Researcher: The target is a MmcQ/YjbR family DNA-binding protein from Listeria.

Target sequence: MNKYPAIHKAALQLKGTKHDYKAEWAADRYFVGKKMFAILGTNKEGRNILTVKVEPSQGEILRIENPAIIPGYHMNKSHWVSVLLDEEQNEEFLAKLLAHSYEQVLQKLPKYRREEIGDM

Starting nanobody sequence: QVQLVESGGGLVQAGGSLRLSCAASGFAVSSYGMAWYRQAPGKQRELVAAITSKGKLVYADFVKGRFTISRGNAKNTVYLQMNSLSVEDTAVYYCATAMENSRLLLEVYWGQGTQVTVSS

Computed backbone of the complex, before any changes:
């Protein structure tokens, strides 16, 4: 059961998004062009987190400004952040993070893949 | 309309001091987090110091108490006082702020940078 339907909806509204559930991680995963751009799960303390891709400077500034944002759980910590969802619940902000992560991943795809997604 | 202009860089002997200024326009420095970054030749840009929007001070470990970030709200300017400089501090220093924009993206604004050169 997805505890965060607004996050799920916001992610799926991004063109070409695919979703799966990885039971081994107890996590919802979101992909564009077969590349993951968001993970909704828990950290080892059991706190609900949304993990998204960022530019390193943006991630650093986000973590400095917002205590709910921590280095990405089990991900490259310079390019990923995790948002503690019990401390940051602003749906518009979370949707902006999702859209930004999606765009970061989309822009790194080969041109033919980006064109296929744009034609959807 | 957001603009950041750094000044105060130059050539200084090791052990010396410099005060960098970041004049801001298009927003109030009192309302946003402000940061100083630096980039030495061949290295990645790295955080030096920040003041969060709530007034918390953050310093990189390499600063070791030698630098102080502050705001001059009346002049809409952020300062970096640099003492006990060494050759390892030679870099271009950048002022930065981050803002949420209407397009759902976190945007990082950078100045053009000011060169600091520390001679032995």
């Amino acid at each position: 059961m997805n505890k965060y339907p607004a996050i799920h909806k916001a992610a799926l509204q991004l063109k070409g998004t695919k979703h799966d559930y990885k039971a081994e991680w107890a996590a919802d995963r979101y992909f564009v062009g077969k590349k993951m751009f968001a993970i909704l799960g828990t950290n080892k303390e059991g706190r609900n987190i949304l993990t998204v891709k960022v530019e390193p400077s943006q991630g650093e500034i986000l973590r400095i400004e917002n205590p709910a944002i921590i280095p990405g759980y089990h991900m490259n910590k310079s390019h990923w952040v995790s948002v503690l969802l019990d401390e940051e619940q602003n749906e518009e902000f979370l949707a902006k993070l999702l859209a930004h992560s999606y765009e970061q991943v989309l822009q790194k795809l080969p041109k033919y893949r980006r064109e296929e997604i744009g034609d959807m | 309309q957001v603009q950041l202009v750094e000044s105060g860089g130059g050539l200084v002997q090791a052990g010396g001091s410099l005060r960098l200024s970041c004049a801001a326009s298009g927003f109030a420095v009192s309302s946003y987090g402000m940061a100083w970054y630096r980039q030495a030749p061949g290295k990645q840009r790295e955080l030096v110091a920040a003041i969060t929007s709530k007034g918390k001070l953050v310093y990189a470990d390499f600063v070791k108490g030698r630098f102080t970030i502050s705001r001059g709200n009346a002049k809409n300017t952020v300062y970096l006082q640099m003492n006990s400089l060494s050759v390892e501090d030679t870099a271009v220093y950048y002022c930065a702020t981050a803002m949420e924009n209407s397009r759902l993206l976190l945007e990082v604004y950078w100045g053009q940078g000011t060169q600091v050169t520390v001679s032995s």

Modeller: Every structure and ranking here is a prediction, with no experimental measurement behind it.

Researcher: Numbering each chain sequentially, without an antibody scheme, how does the binder fare with K56R+A98L?

Modeller: It ranks far higher than the start and becomes the current lead. In CDR2, K56 has no stable partner, whereas arginine hydrogen-bonds to the backbone of target I64. In CDR3, alanine at 98 meets only target I61, while leucine also reaches Q58 and L62. The binder shifts, gaining some contacts and losing others. Fuller coverage of this helix's hydrophobic face plausibly helps, but this design cannot separate the two substitutions.

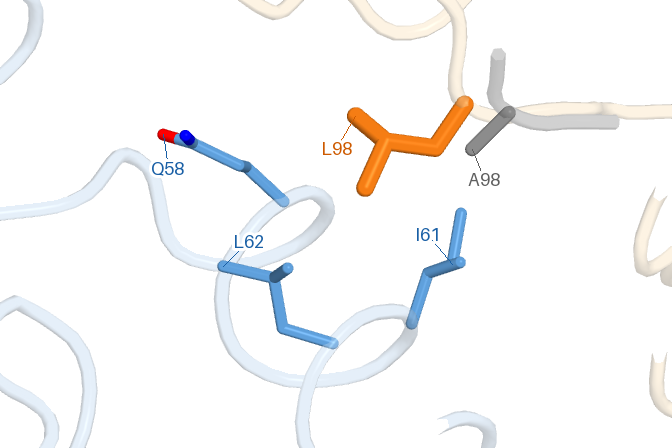
A98L is shown with the old side chain in gray, the new one in orange, and target Q58, I61 and L62 in blue. Throughout, dashed lines are the polar contacts of just the one model drawn; the text counts only contacts that most of the models share.

Researcher: What does L106D do, further along CDR3?

Modeller: That design ranks lower than the current lead. Leucine rests against target L62 and makes a backbone hydrogen bond to target H100. Aspartate only grazes target Q58, and as the binder moves, its A50 and V58 leave target I64. A short, charged side chain is probably a poor partner for the nonpolar surface that leucine covers.

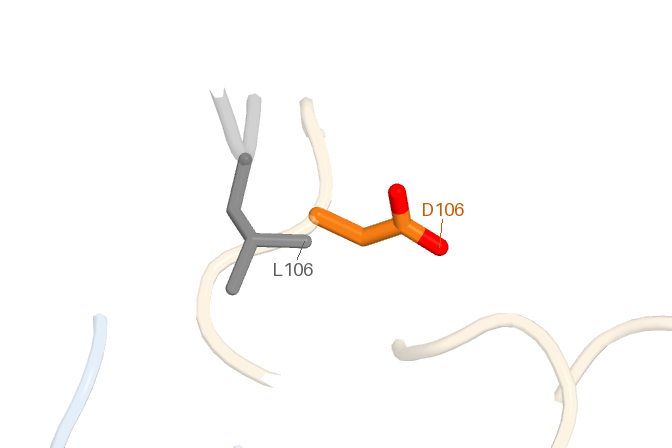
L106D is shown with the old binder overlaid on the new pose and no target residue near enough to draw.

Researcher: And V108H, in the same loop?

Modeller: It ranks lower, so valine stays. V108 lies across target S57, Q58 and I61, and histidine keeps only the I61 contact. The binder also repositions, and its framework residue Y37 loses both its hydrogen bond to target E60 and its packing against E60 and I61. The larger ring may be hard to accommodate against this helix.

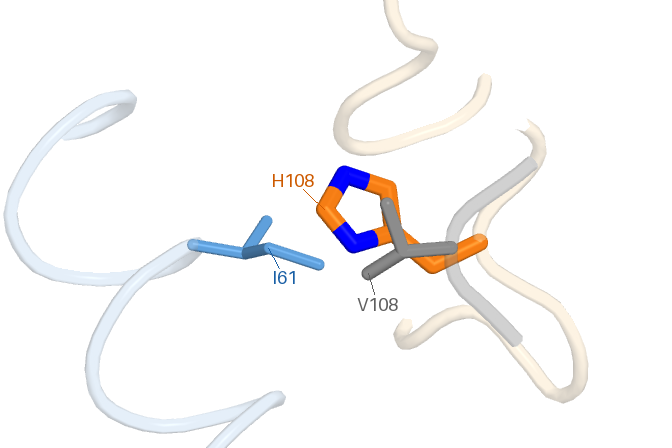
V108H appears beside target I61, with the old binder overlaid on the new pose.

Researcher: What happens with G33K+T52M, in CDR1 and CDR2?

Modeller: The pair ranks far lower. In the current lead, G33 just brushes target E65, and T52 sits against target I64 and E65. The variant cannot be placed reliably on the target, so there are no new contacts to interpret. The longer side chains might crowd the helix, but either substitution could be responsible.

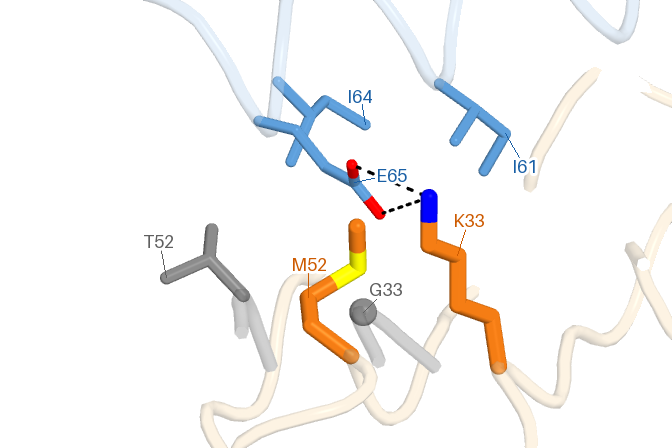
G33K+T52M is shown with target I61, I64 and E65.

Researcher: How does L106T compare?

Modeller: Threonine ranks lower than leucine. Like aspartate, it gives up the contacts with target L62 and H100 and hardly reaches Q58. The binder shifts, taking its Y37 away from target E60 and I61. Since threonine is neutral, charge alone cannot explain both results, and the loss of leucine's hydrophobic reach is a likelier common cause.

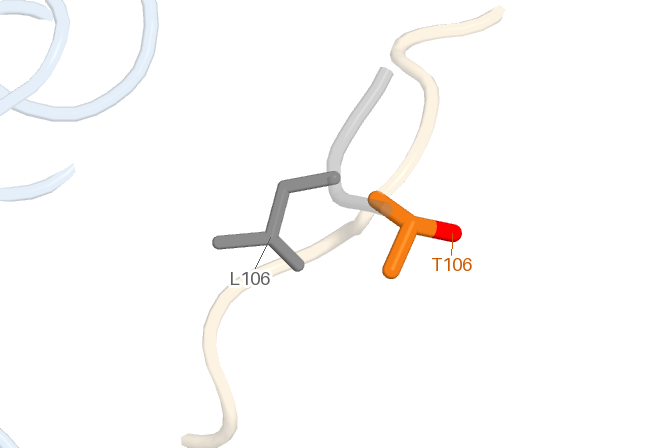
L106T is shown with the old binder superimposed on the new pose and no target residue within drawing distance.

Researcher: What about G33A?

Modeller: This design ranks higher and takes over as the current lead. Glycine scarcely meets target E65, while alanine settles against it. The added methyl group probably fills a small space beside the glutamate, whose side chain has a nonpolar stretch below its charged tip. Alanine also restricts the backbone more than glycine does, which may steady CDR1.

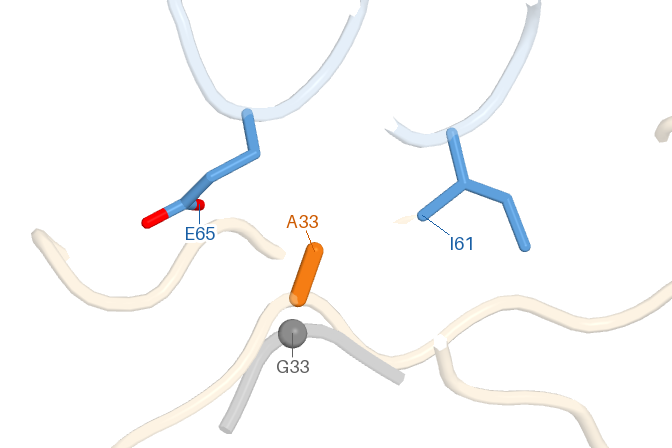
G33A is shown next to target I61 and E65.

Researcher: What comes of L98A, which restores the starting residue?

Modeller: It ranks far lower, and leucine is kept. Alanine still touches target I61 but no longer reaches Q58 or L62. Binder L106 also trades its packing against target H100 for contact with target L97. Because position 98 changes alone here, the comparison shows that leucine matters in its own right, probably by filling space along the helix that a methyl group leaves empty.

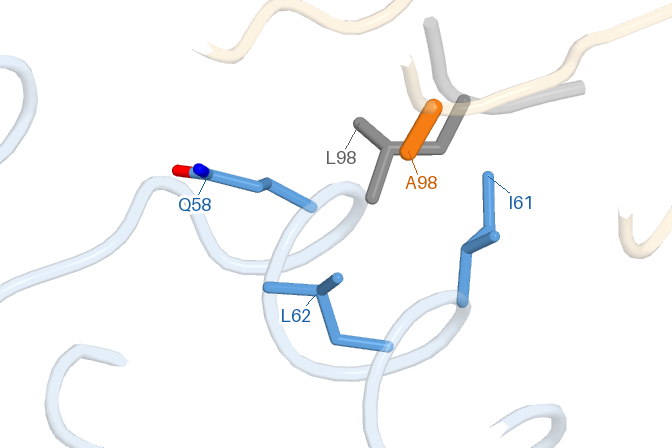
L98A is shown against target Q58, I61 and L62.

Researcher: Where does E100D, in CDR3, place?

Modeller: It ranks about level with the current lead and is not carried forward. Both glutamate and aspartate lie against target K96 and form a salt bridge with it, so the charge pair survives the shorter side chain. Nearby, binder L105 gains contact with target A99 and H100, while binder L106 loses target L62.

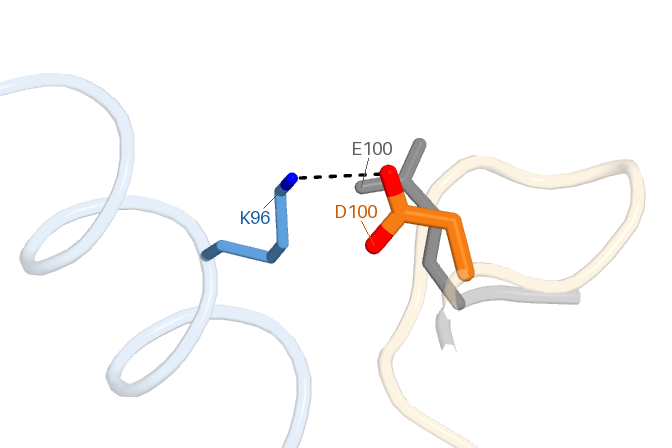
E100D is shown with target K96.

Researcher: And E100F?

Modeller: Phenylalanine ranks higher, making this the current lead. The salt bridge disappears, but the ring keeps the packing against target K96 and extends to target F93. Binder L104 now meets target K96, binder L105 meets target H100, and binder L106 adds a backbone hydrogen bond to target Q58. Covering an aromatic ring and the carbon chain of a lysine appears to be worth more here than pairing charges.

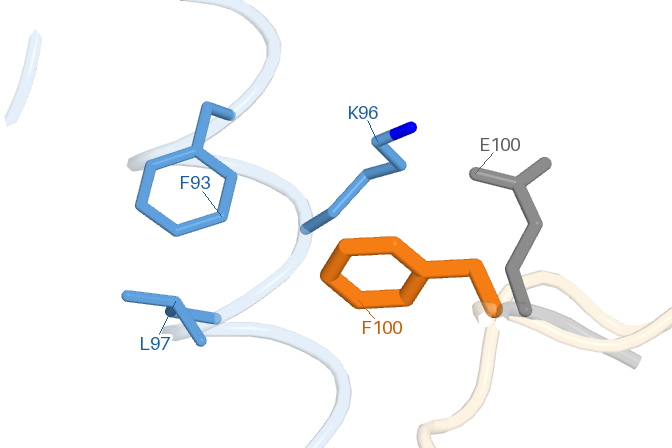
E100F is shown among target F93, K96 and L97.

Researcher: What is the result of T97V+L106I, both in CDR3?

Modeller: That combination ranks far lower. In the current lead, binder T97 only skims target I61, whereas L106 nestles against target Q58, L62 and H100, with backbone hydrogen bonds to Q58 and H100. No dependable arrangement is predicted for the variant. Isoleucine branches closer to the backbone than leucine and could disturb that fit, but T97V removes a hydroxyl that might support the loop. Neither can be singled out.

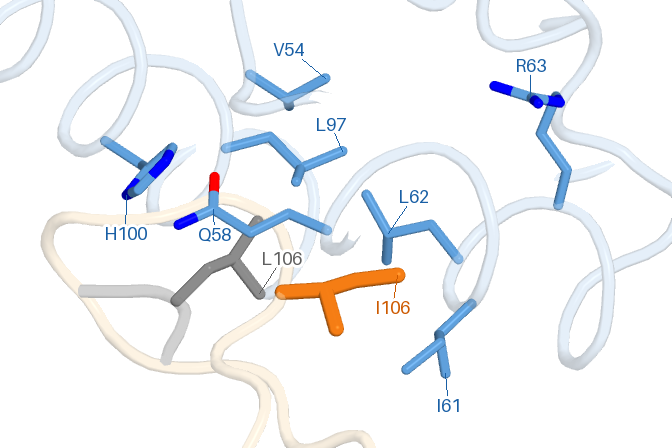
L106I is overlaid on the earlier design's pose, among target residues including Q58, L62 and H100.

Researcher: How does R56L do?

Modeller: The ranking is essentially unchanged, and the current lead keeps arginine. Leucine loses the hydrogen bond to the backbone of target I64 and finds no lasting contact of its own, while binder L47 picks up target E60. That hydrogen bond therefore seems dispensable, which suggests that A98L supplies most of the gain from K56R+A98L.

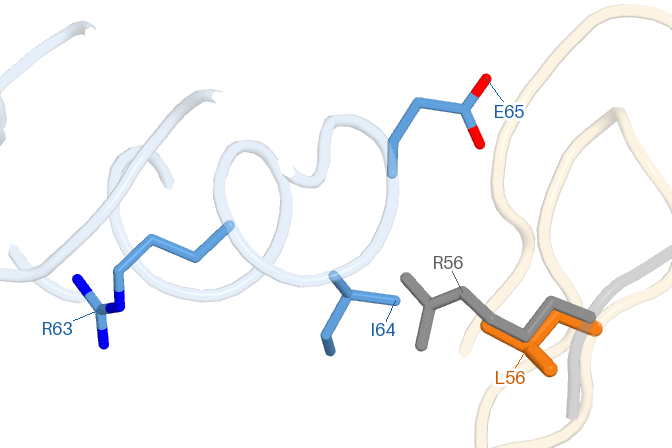
R56L is shown near target R63, I64 and E65.

Researcher: What about A33G+L104Y?

Modeller: Together they rank lower. Returning to glycine reduces the packing against target E65 to a faint touch. In CDR3, tyrosine at 104 lies against target K96, as leucine does. Target I64 also loses binder A50 and gains binder V58. The missing methyl group would fit the earlier G33A result, although tyrosine may contribute too.

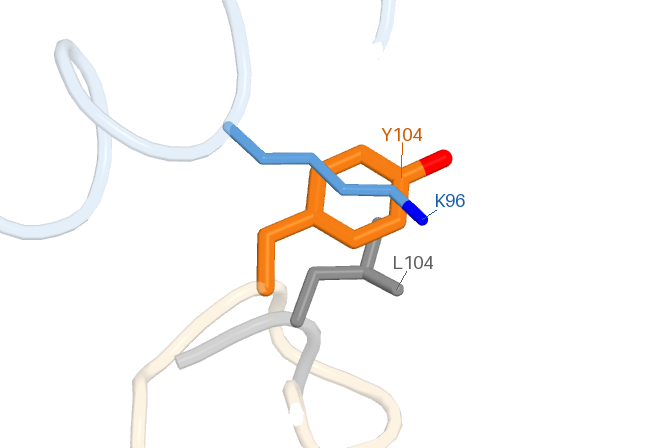
L104Y is shown beside target K96.

Researcher: How does V58I+V108H turn out?

Modeller: It ranks far lower than the current lead. In CDR2, isoleucine at 58 turns a marginal contact with target I64 into real packing. Histidine at 108 retains valine's contacts with target S57, Q58 and I61 and adds hydrogen bonds to the backbone and side chain of S57. Binder F100 also reaches target L97. These contacts look favorable and do not explain the drop.

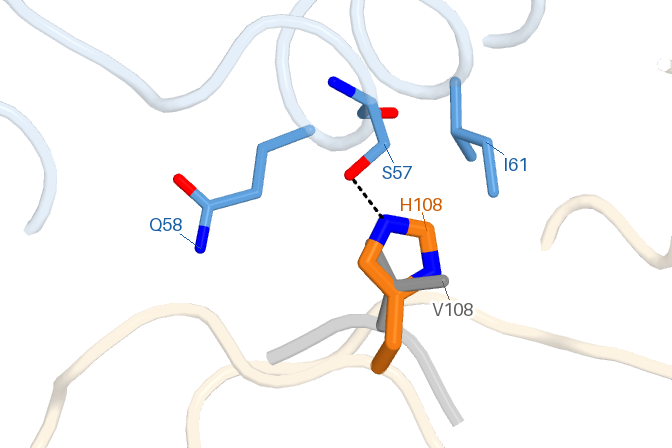
V108H, from the paired design, is shown with target S57, Q58 and I61.

Researcher: And V108H alone, on the current lead?

Modeller: This also ranks far lower, so histidine is enough to cause a large drop without V58I. It again hydrogen-bonds to target S57 and lies against S57 and I61, though valine's contact with target Q58 is gone. One possibility is that fitting a bulky, polar ring here costs more than its hydrogen bonds return. Every design with this histidine ranks below its valine counterpart, with or without those bonds.

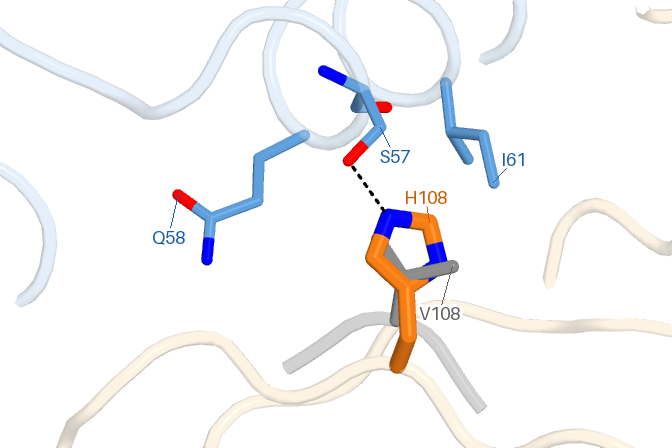
V108H alone is shown with target S57, Q58 and I61.

Researcher: What does F100Y+L105S give?

Modeller: A design that ranks lower. Tyrosine stays against target K96 but loses phenylalanine's contact with target F93. Serine at 105 barely reaches target H100 and E103, both of which leucine leans on, and binder L104 comes away from target K96. Each substitution puts a hydroxyl where the loop had a nonpolar side chain. Thinner packing along this helix is a reasonable explanation, though their separate shares are unknown.

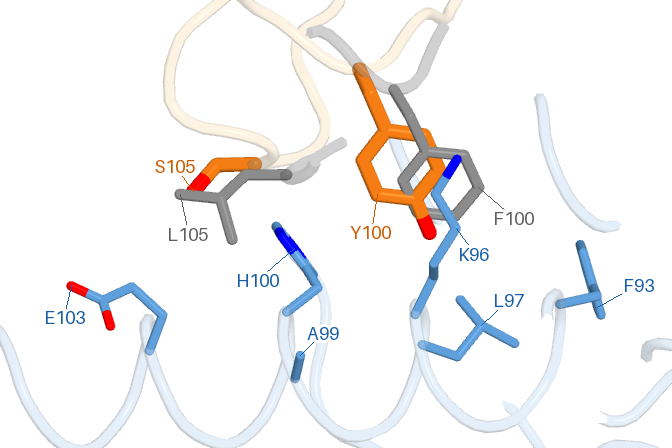
F100Y+L105S is shown with target residues including F93, K96, H100 and E103.

Researcher: How about F100L?

Modeller: Leucine ranks lower than phenylalanine. It keeps target K96 but loses target F93, and binder L104 again parts from K96. Hydrophobic character alone seems insufficient here. Of the residues tried, only phenylalanine packs against target F93, suggesting that the reach and shape of its unsubstituted ring suit this spot.

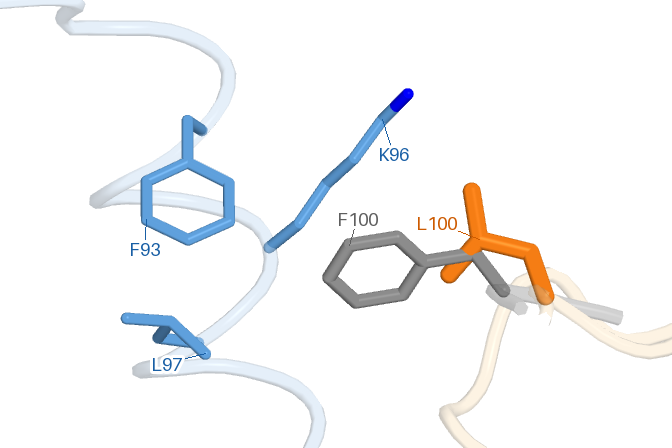
F100L is shown with target F93, K96 and L97.

Researcher: What is the effect of A33V?

Modeller: It ranks about the same, so alanine remains. Valine preserves the contact with target E65 and adds target I61. There is apparently room for a small branched side chain, but the extra contact brings no clear advantage over a methyl group.

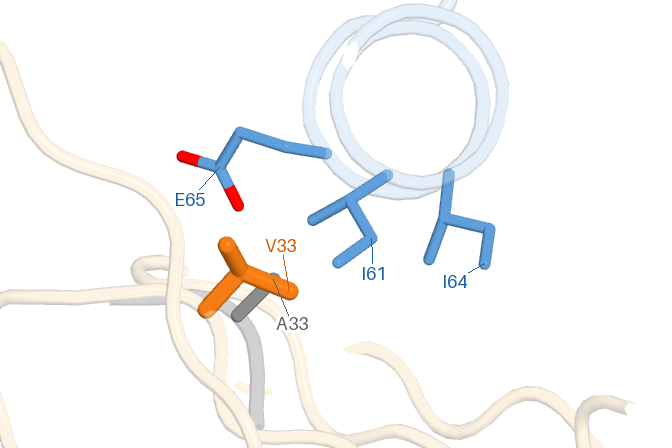
A33V is shown alongside target I61, I64 and E65.

Researcher: Which design ranks highest overall?

Modeller: The current lead, carrying G33A+K56R+A98L+E100F. It ranks far higher than the start, and its interface is predicted with confidence.

Its sequence is: QVQLVESGGGLVQAGGSLRLSCAASGFAVSSYAMAWYRQAPGKQRELVAAITSKGRLVYADFVKGRFTISRGNAKNTVYLQMNSLSVEDTAVYYCATLMFNSRLLLEVYWGQGTQVTVSS

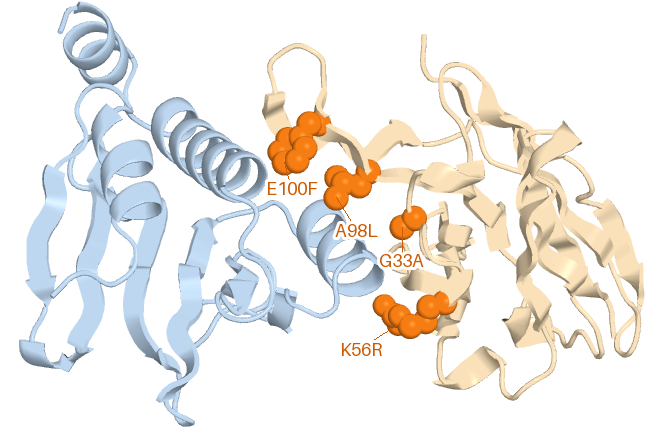
The whole final complex is shown with the target in pale blue, the binder in pale orange, and the side chains that differ from the start as orange spheres.

Researcher: What does this target want from a binder?

Modeller: The predictions favor well-fitted nonpolar side chains across two target helices, one spanning S57 to E65 and the other F93 to E103. On the first, binder L98 covers target Q58, I61 and L62, with compact V108 alongside. Binder L106 links the helices through packing and backbone hydrogen bonds. On the second, phenylalanine is favored at binder position 100, against target F93 and K96, accompanied by binder L104 and L105.

Outside CDR3, the predictions favor a small side chain, alanine or valine, at binder position 33 beside target E65. The modelled interface also includes hydrogen bonds from binder Y37 to target E60 and from binder S53 to target E65, with binder L47, A50 and T52 around target I64, though none of these is varied alone. Binder position 56 accepts arginine or leucine about equally.

The binder substitutions to avoid are alanine at 98, glycine at 33, short polar or charged residues at 106, leucine or an acid in place of F100, and histidine at 108. G33K+T52M, T97V+L106I and F100Y+L105S are disfavored as pairs. At the positions explored, the predictions favor a close hydrophobic fit over an extra side-chain hydrogen bond or salt bridge.